Side-chain swaps in a minibinder for a ChsH2 OB-fold protein

The target is a ChsH2 C-terminal OB-fold domain-containing protein from Actinomycetota, possibly just one domain of it.

Target sequence: MSAKQERIVANVVAPLDFTYNYRVGQYIERYIKGLGQKKILGVKCPGDGAIVVPPRKYCGKCNSIMTEWVELGTGGTIENYTIGHVTMNKGLLENADAPSVLALIKLDGATSLLPAEVKDIAPADVRVGMRVKAVFKDSPEDSLADLSHFEPVDQGVDK

Starting binder: SDSFLKILDARLDIYYYFLRDDGRLEDERAQNAFERAKSAIKSGDYEEAINALQIAYEIMKSF

Structure prediction before any mutation:
């Protein structure tokens, strides 16, 4: 009851109207649905203006309930990274035969960092400050894995 | 390694907030998985952190 009531307050329009067919979603469900449509959704804090991706209900700084959904672009910047024999598969870390790049990505306009794998670049060429773009799964499966990875905007060739 | 632990910690936070927002942190398996992952990240035990994070993700998916 409380979880449904809370979602109704935060994310739902009147339940008996023309919006009846819109599912009142949890924050994770709406985020994943967006990924399936090649969109990265976040939420904006009404108290301090923070743009949080992935979305969450409460602002970590001011504890305001964040109900304003925003669509972010797919471009971002590598803020931190590591290279190793670990890769992401359907949201899980797994051992990998070849080195992979794991990073923290700051999406343009976001306050928070998004962990992701970076592909289509030699690991030796990766650096902090490098520009990247999101790559989505062609056949979405309604999971976090629908955002597959990031790749360099200039593809690292000019460096 | 310090960057790896930061990336694991960021991933753990994502799972934590998704479960908390859905009222699912009361699940004892979820609490145990997050405690294991936090402890492993703090101690620098990469294999244990990966294992515990995987358990937390599976719990999140099962809801």
């Amino acid at each position: 009851m409380s979880a449904k009531q809370e979602r109704i307050v935060a994310n739902v329009v009147a339940p008996l109207d023309f919006t009846y067919n819109y599912r009142v979603g949890q924050y994770i469900e709406r985020y994943i649905k967006g990924l399936g449509q090649k969109k990265i959704l976040g939420v904006k804090c009404p108290g301090d203006g923070a743009i949080v991706v992935p979305p969450r209900k409460y602002c970590g700084k001011c504890n305001s309930i964040m109900t304003e959904w925003v669509e972010l672009g797919t471009g971002g910047t590598i803020e931190n990274y590591t290279i190793g024999h670990v890769t992401m598969n359907k949201g899980l870390l797994e051992n990998a035969d070849a080195p992979s790049v794991l990073a923290l990505i700051k999406l343009d306009g976001a306050t928070s960092l998004l962990p992701a794998e970076v592909k289509d670049i030699a690991p030796a060429d990766v650096r902090v400050g490098m520009r990247v773009k999101a790559v989505f799964k062609d056949s979405p499966e309604d999971s976090l894995a629908d955002l597959s990875h990031f790749e360099p905007v200039d593809q690292g060739v000019d460096k | 390694s310090d960057s790896f632990l930061k990336i694991l910690d960021a991933r753990l936070d994502i799972y934590y907030y998704f479960l908390r927002d859905d009222g699912r942190l009361e699940d004892e398996r979820a609490q145990n998985a997050f405690e294991r992952a936090k402890s492993a990240i703090k101690s620098g035990d990469y294999e244990e952190a990966i294992n515990a994070l995987q358990i937390a993700y599976e719990i999140m998916k099962s809801f």

All structures and outcomes here come from computational prediction, not from an assay.

Trial 1 swaps I to M at position 50, in the binder's third helix, where isoleucine rests against target L93. The predicted binding outlook is negative, and the starting design remains the parent. The variant cannot be placed reliably on the target. Methionine is also hydrophobic, but a shorter, branched side chain may fit here better than a flexible one.

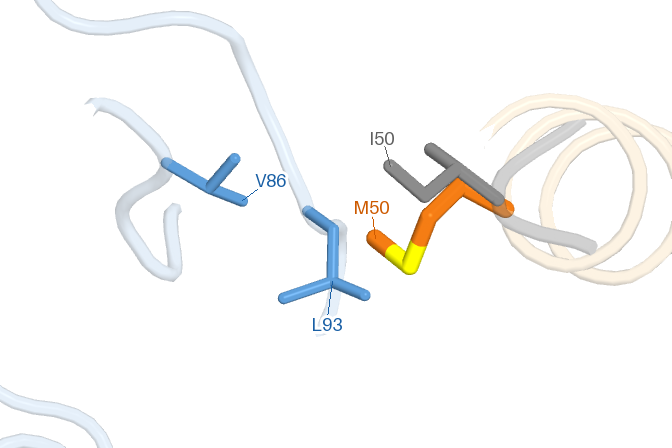
I to M at position 50, overlaid on the parent's pose near target V86 and L93, with the old side chain gray, the new one orange and target residues blue. These views use one predicted model apiece and draw its polar contacts as dashes; a bond that most other predictions lack is treated as absent in the text.

Trial 2 swaps Y to E at position 17 and D to E at position 22, both in the binder's first helix. Y17 lies against target R56, and D22 against target Q26. Predicted engagement fades, so the parent stays. The variant's position is uncertain. Glutamate beside arginine looks attractive, but it may not replace a ring's broad contact, and the longer acid at 22 could also be responsible.

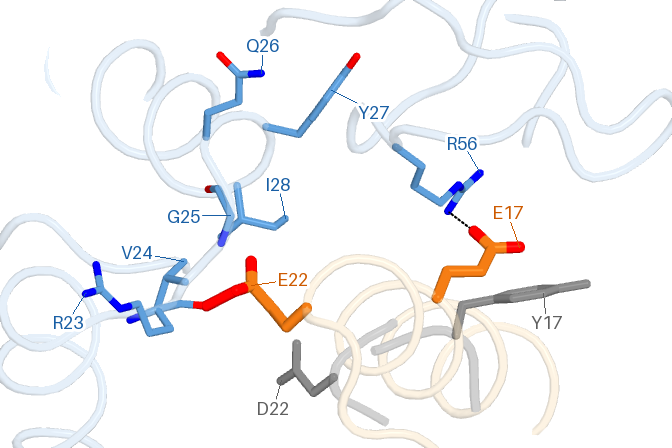
Y to E at 17 and D to E at 22, with target R23 through I28 and R56.

Trial 3 swaps S to F at position 1 and D to Y at position 22. The terminal serine grazes target T82, and the aspartate meets target Q26. This binder is predicted to grip far worse and is dropped. No trustworthy complex emerges. A bulky ring may crowd the target loop around Q26, though the two swaps cannot be separated.

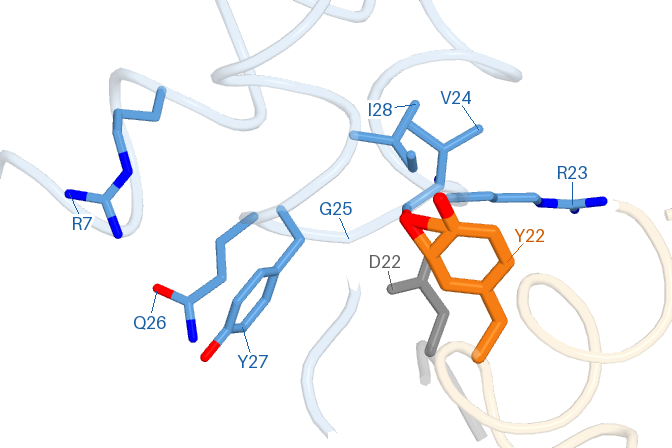
D to Y at 22, with target R7 and R23 through I28.

Trial 4 swaps Y to M at position 57, in the third helix. The tyrosine lies along target K90, G91 and L92 and hydrogen-bonds to the K90 backbone. The computed outlook is negative, leaving the parent unchanged. The binding geometry is unresolved, but methionine has neither a flat ring nor a hydroxyl, and this loop probably benefits from that combination.

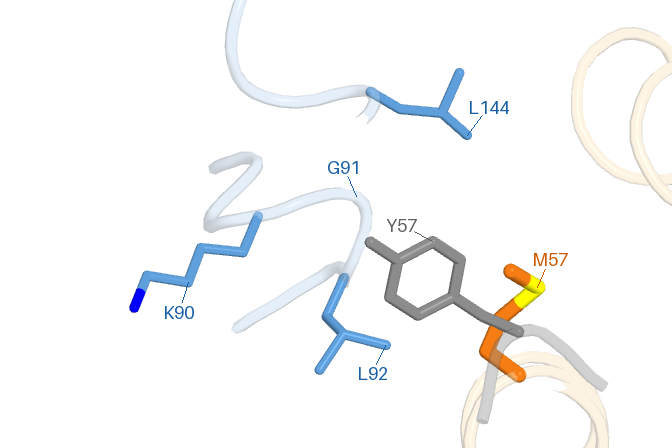
Y to M at 57, overlaid on the parent's pose beside target K90, G91, L92 and L144.

Trial 5 swaps F to W at position 18, where the binder's first helix meets target Y27, I28, Y31 and P54. Modelled engagement intensifies, and this variant becomes the parent. W18 gives up target Y27, keeps the other three, reaches L144 and hydrogen-bonds to the P55 backbone. Tryptophan probably suits this hydrophobic site because it offers a larger ring along with an NH donor that phenylalanine lacks. Nearby, binder Y17 gains target G60 and binder R20 gains target Y58 and N63, while binder A10 and M60 lose touch with the target.

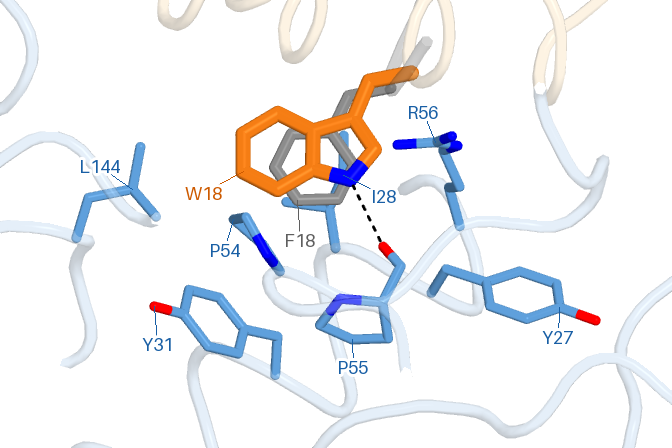
F to W at 18, among target Y27, I28, Y31, P54, P55, R56 and L144.

Trial 6 swaps I to V at position 14 and Y to M at position 57. Binder I14 sits against target P54 and P115, and Y57 holds the target's K90 to L92 loop. The binder is expected to grip worse, so the parent is kept. Valine retains only P54, and methionine only L92, with no hydrogen bond. Valine may be too short to span both prolines, but the swap at 57 is already unfavorable alone and could explain the result.

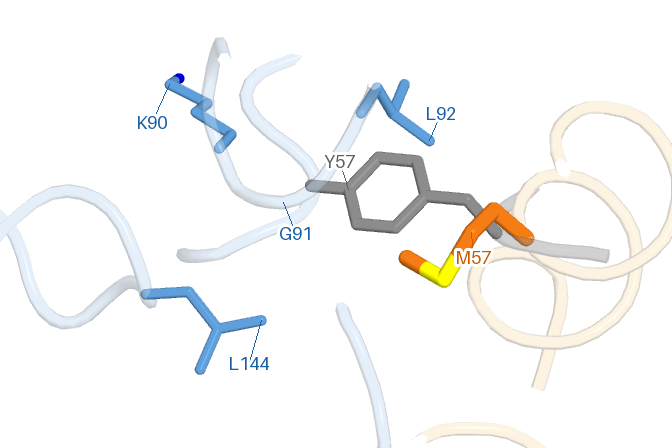
Y to M at 57, with target K90, G91, L92 and L144.

Trial 7 swaps F to Y at position 4, whose ring touches target T82 and L102. The predicted outlook is neutral, and the parent keeps phenylalanine. Tyrosine meets the same residues, and binder M60 regains target I28. The added hydroxyl finds no hydrogen-bond partner on the target, which may be why little changes.

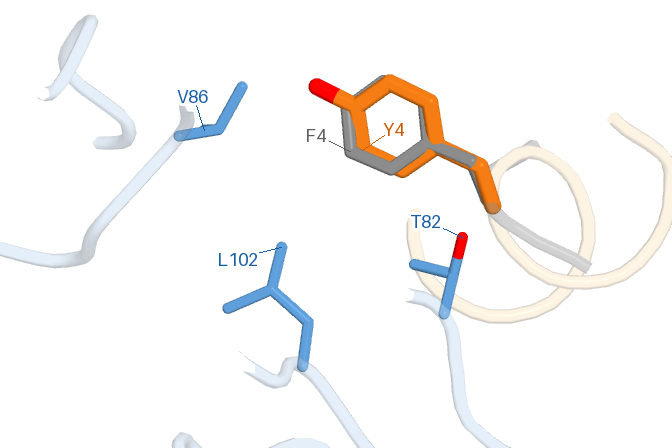
F to Y at 4, near target T82, V86 and L102.

Trial 8 swaps F to I at position 34, in the second helix, and K to E at position 61, in the third. Neither old residue has a lasting contact with the target. Predicted engagement intensifies, and both swaps enter the parent. E61 now meets target Y20, while I34 stays off the interface. Binder R11 gains a hydrogen bond to the target's G91 backbone and binder M60 touches target I28, but binder F4 and Y57 lose target L102 and G91, respectively. The benefit could come from the new contacts, the charge reversal or altered packing within the binder.

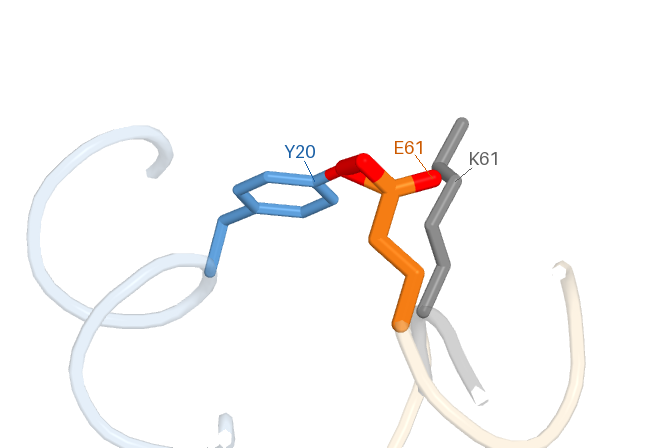
K to E at 61, beside target Y20.

Trial 9 swaps S to E at position 1 and I to M at position 14. The serine brushes target T82, and the isoleucine spans target P54 and P115. This binder is predicted to grip far worse and is set aside. E1 makes no persistent contact, yet M14 keeps both prolines, and binder A10 and Y57 even gain contacts. The contacts do not explain a drop this large.

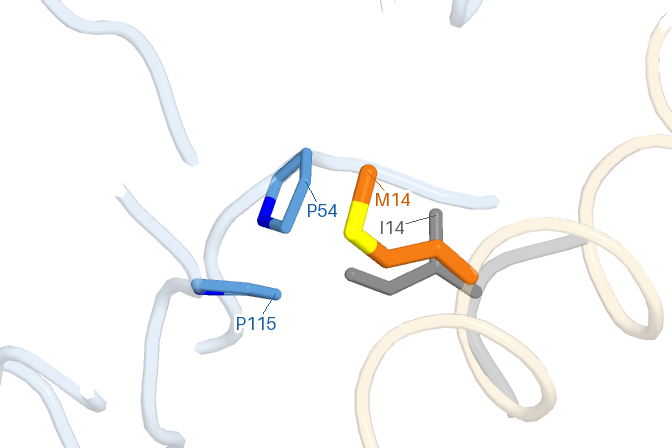
I to M at 14, with target P54 and P115.

Trial 10 swaps F to Y at position 4, now in a parent where the ring touches only target T82. The computed outlook is neutral, and the parent stands. Tyrosine keeps that contact, again suggesting that either ring serves here.

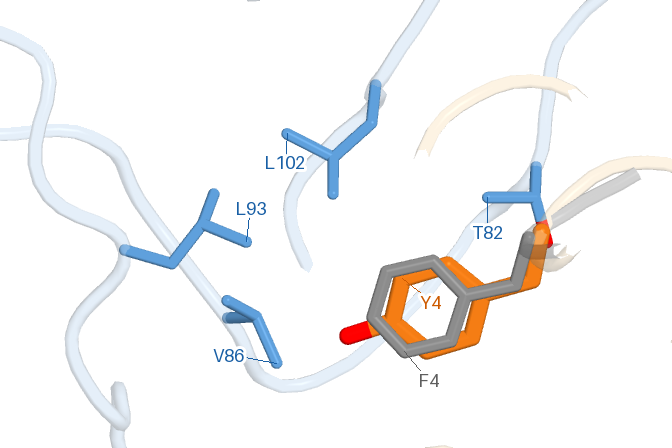
F to Y at 4, with target T82, V86, L93 and L102.

Trial 11 swaps D to W at position 21 and D to L at position 22. Binder D21 lies against target R56 and K57 and hydrogen-bonds to the K57 backbone, while D22 skims target G25. Modelled engagement fades sharply, so the parent keeps both aspartates. No dependable placement is found. Replacing two small acids with larger hydrophobic groups probably suits this positively charged patch poorly.

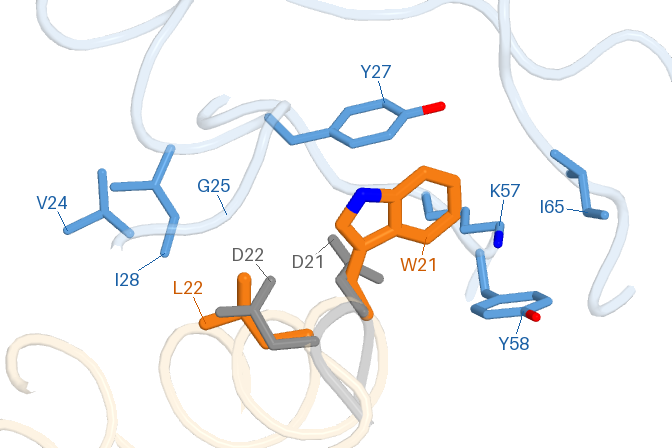
D to W at 21 and D to L at 22, overlaid on the parent's pose near target V24, G25, Y27, I28, K57, Y58 and I65.

Trial 12 swaps I to L at position 14 and Y to I at position 57. I14 touches the two target prolines, and Y57 touches target L92 and L144 while hydrogen-bonding to the K90 backbone. The binder is expected to grip far worse, and neither swap is kept. Its pose is unclear. Like methionine, isoleucine at 57 lacks the ring and hydroxyl, and leucine's different branching at 14 may add to the cost.

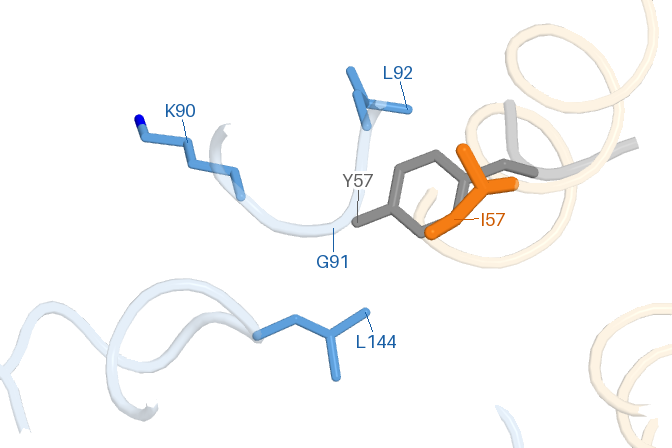
Y to I at 57, near target K90, G91, L92 and L144.

Trial 13 swaps L to F at position 8 and E to D at position 61. Binder L8 just reaches target L93, and E61 meets target Y20. The predicted outlook is strongly negative, so the parent stays. F8 presses against L93, D61 loses Y20, the binder shifts, and its R11 no longer bonds to target G91. The larger ring may displace the helix, or the shorter acid may fall short of its partner.

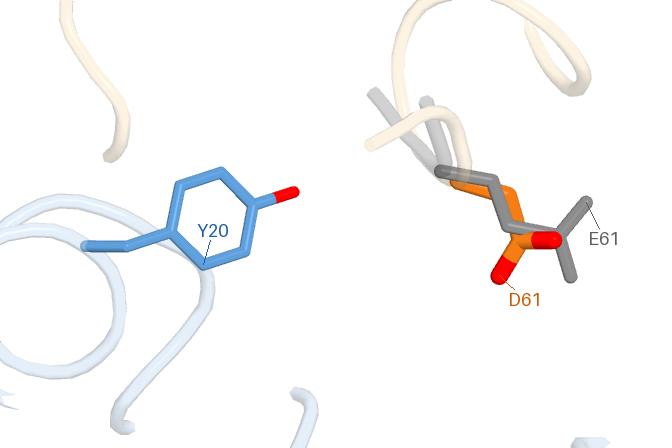
E to D at 61, beside target Y20.

Trial 14 swaps L to Y at position 8 and R to F at position 20. L8 lightly touches target L93, while R20 lies against target Y58 and hydrogen-bonds to N63. Predicted engagement fades sharply, and the variant is discarded. It has no well-defined pose. Phenylalanine cannot supply arginine's hydrogen bond, and a ring at 8 may again be too bulky, though neither effect is isolated.

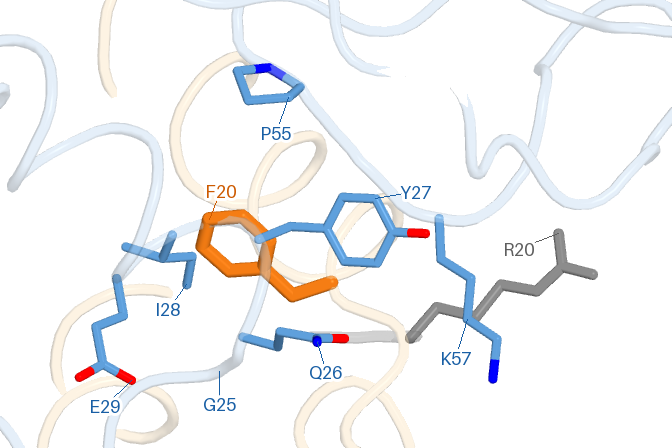
R to F at 20, overlaid on the parent's pose with target G25 through E29, P55 and K57.

Trial 15 swaps I to E at position 7 and Y to R at position 17. Binder I7 nestles among target Y81, T82, L102, A103 and L104, and Y17 covers target R56, Y58 and G60. This binder is predicted to grip far worse, leaving the parent in place. The modelled complex is unreliable. Either swap could be costly, since one puts a charge in a largely hydrophobic pocket and the other brings a positive charge toward R56.

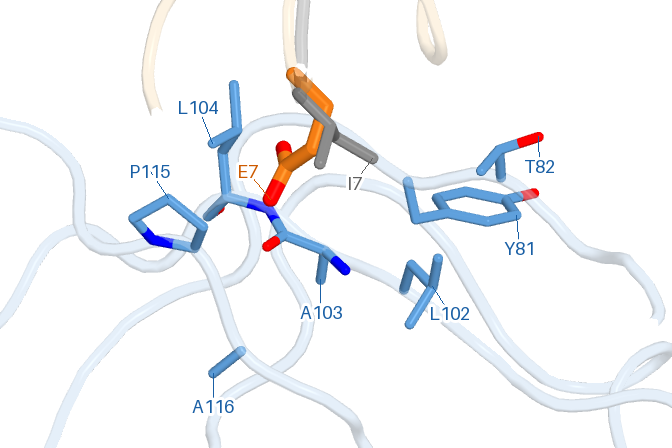
I to E at 7, overlaid on the parent's pose among target Y81, T82, L102, A103, L104, P115 and A116.

Trial 16 swaps R to V at position 11 and E to D at position 26. Binder R11 touches target M88, L93 and P115 and hydrogen-bonds to the G91 backbone, while E26, in a binder loop, has no regular target partner. The computed outlook is positive, and both swaps pass into the parent. V11 keeps only L93 and P115, and D26 remains off the interface. Binder I50 and Y57 gain target V86 and G91, respectively, and binder M60 loses target I28. A compact nonpolar group may suit these hydrophobic neighbors better than a long charged one, even without the hydrogen bond, but D26 could contribute too.

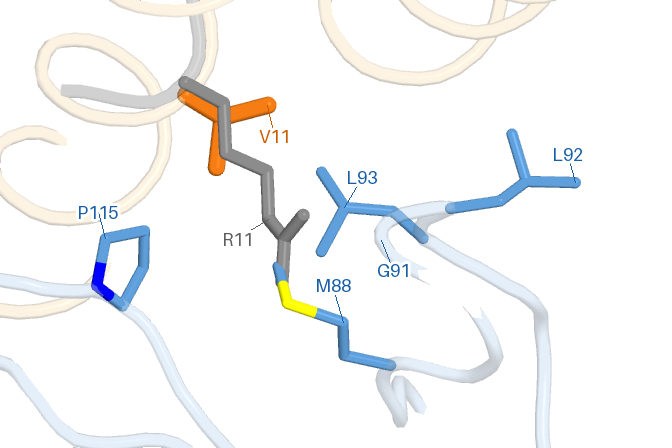
R to V at 11, among target M88, G91, L92, L93 and P115.

Trial 17 swaps I to M at position 14 and L to V at position 53. I14 spans target P54 and P115, and L53, in the third helix, grazes target L93. Modelled engagement fades, so the parent is retained. M14 keeps both prolines, but V53 loses its contact, and binder V11 and I50 part from target L93 and V86. Either swap may loosen the packing around this hydrophobic patch.

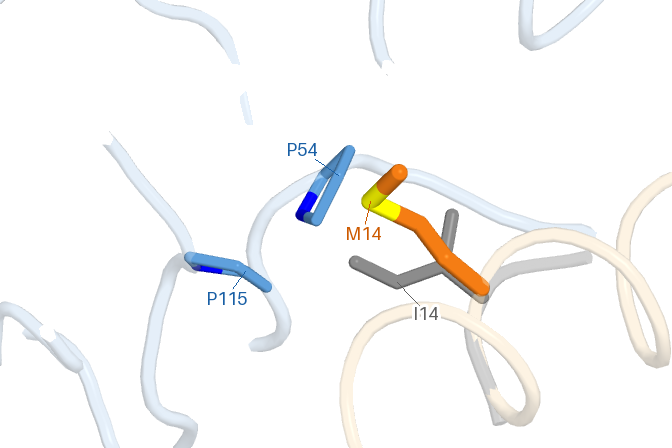
I to M at 14, beside target P54 and P115.

The best design overall comes from trial 16 and is predicted to bind far better than the start, with a confidently modelled interface. It carries R to V at 11, F to W at 18, E to D at 26, F to I at 34 and K to E at 61.

Final binder: SDSFLKILDAVLDIYYYWLRDDGRLDDERAQNAIERAKSAIKSGDYEEAINALQIAYEIMESF

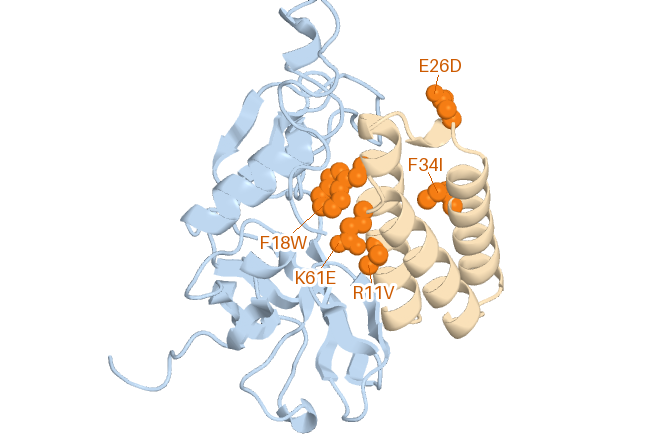
The whole final complex, with the target pale blue, the binder pale orange and side chains that differ from the start as orange spheres.

The predictions favor a first helix with a closely fitted hydrophobic face: F or Y at 4, I7 in the pocket around target L102 and L104, V11 against target L93 and P115, and I14 across the target's prolines. W18, which adds a backbone hydrogen bond to its hydrophobic contacts, is the only gain traced to a single swap. Around target R56 to N63, they favor the binder's Y17 ring, R20 as a hydrogen-bond donor and the acid D21, with D13 forming a salt bridge to R56 and a small D22 beside target G25. In the third helix, they favor branched I50 and the ring and hydroxyl of Y57 against the target's K90 loop. E61 belongs to a favorable pair, although its contact with target Y20 is absent from the final model.

The predictions most directly disfavor methionine at binder positions 50 and 57. With less certainty, because these swaps come in pairs, they argue against charge at 7 or 17, rings at 8, hydrophobic replacements at 20 and 21, larger side chains at 22, and V, L or M at 14.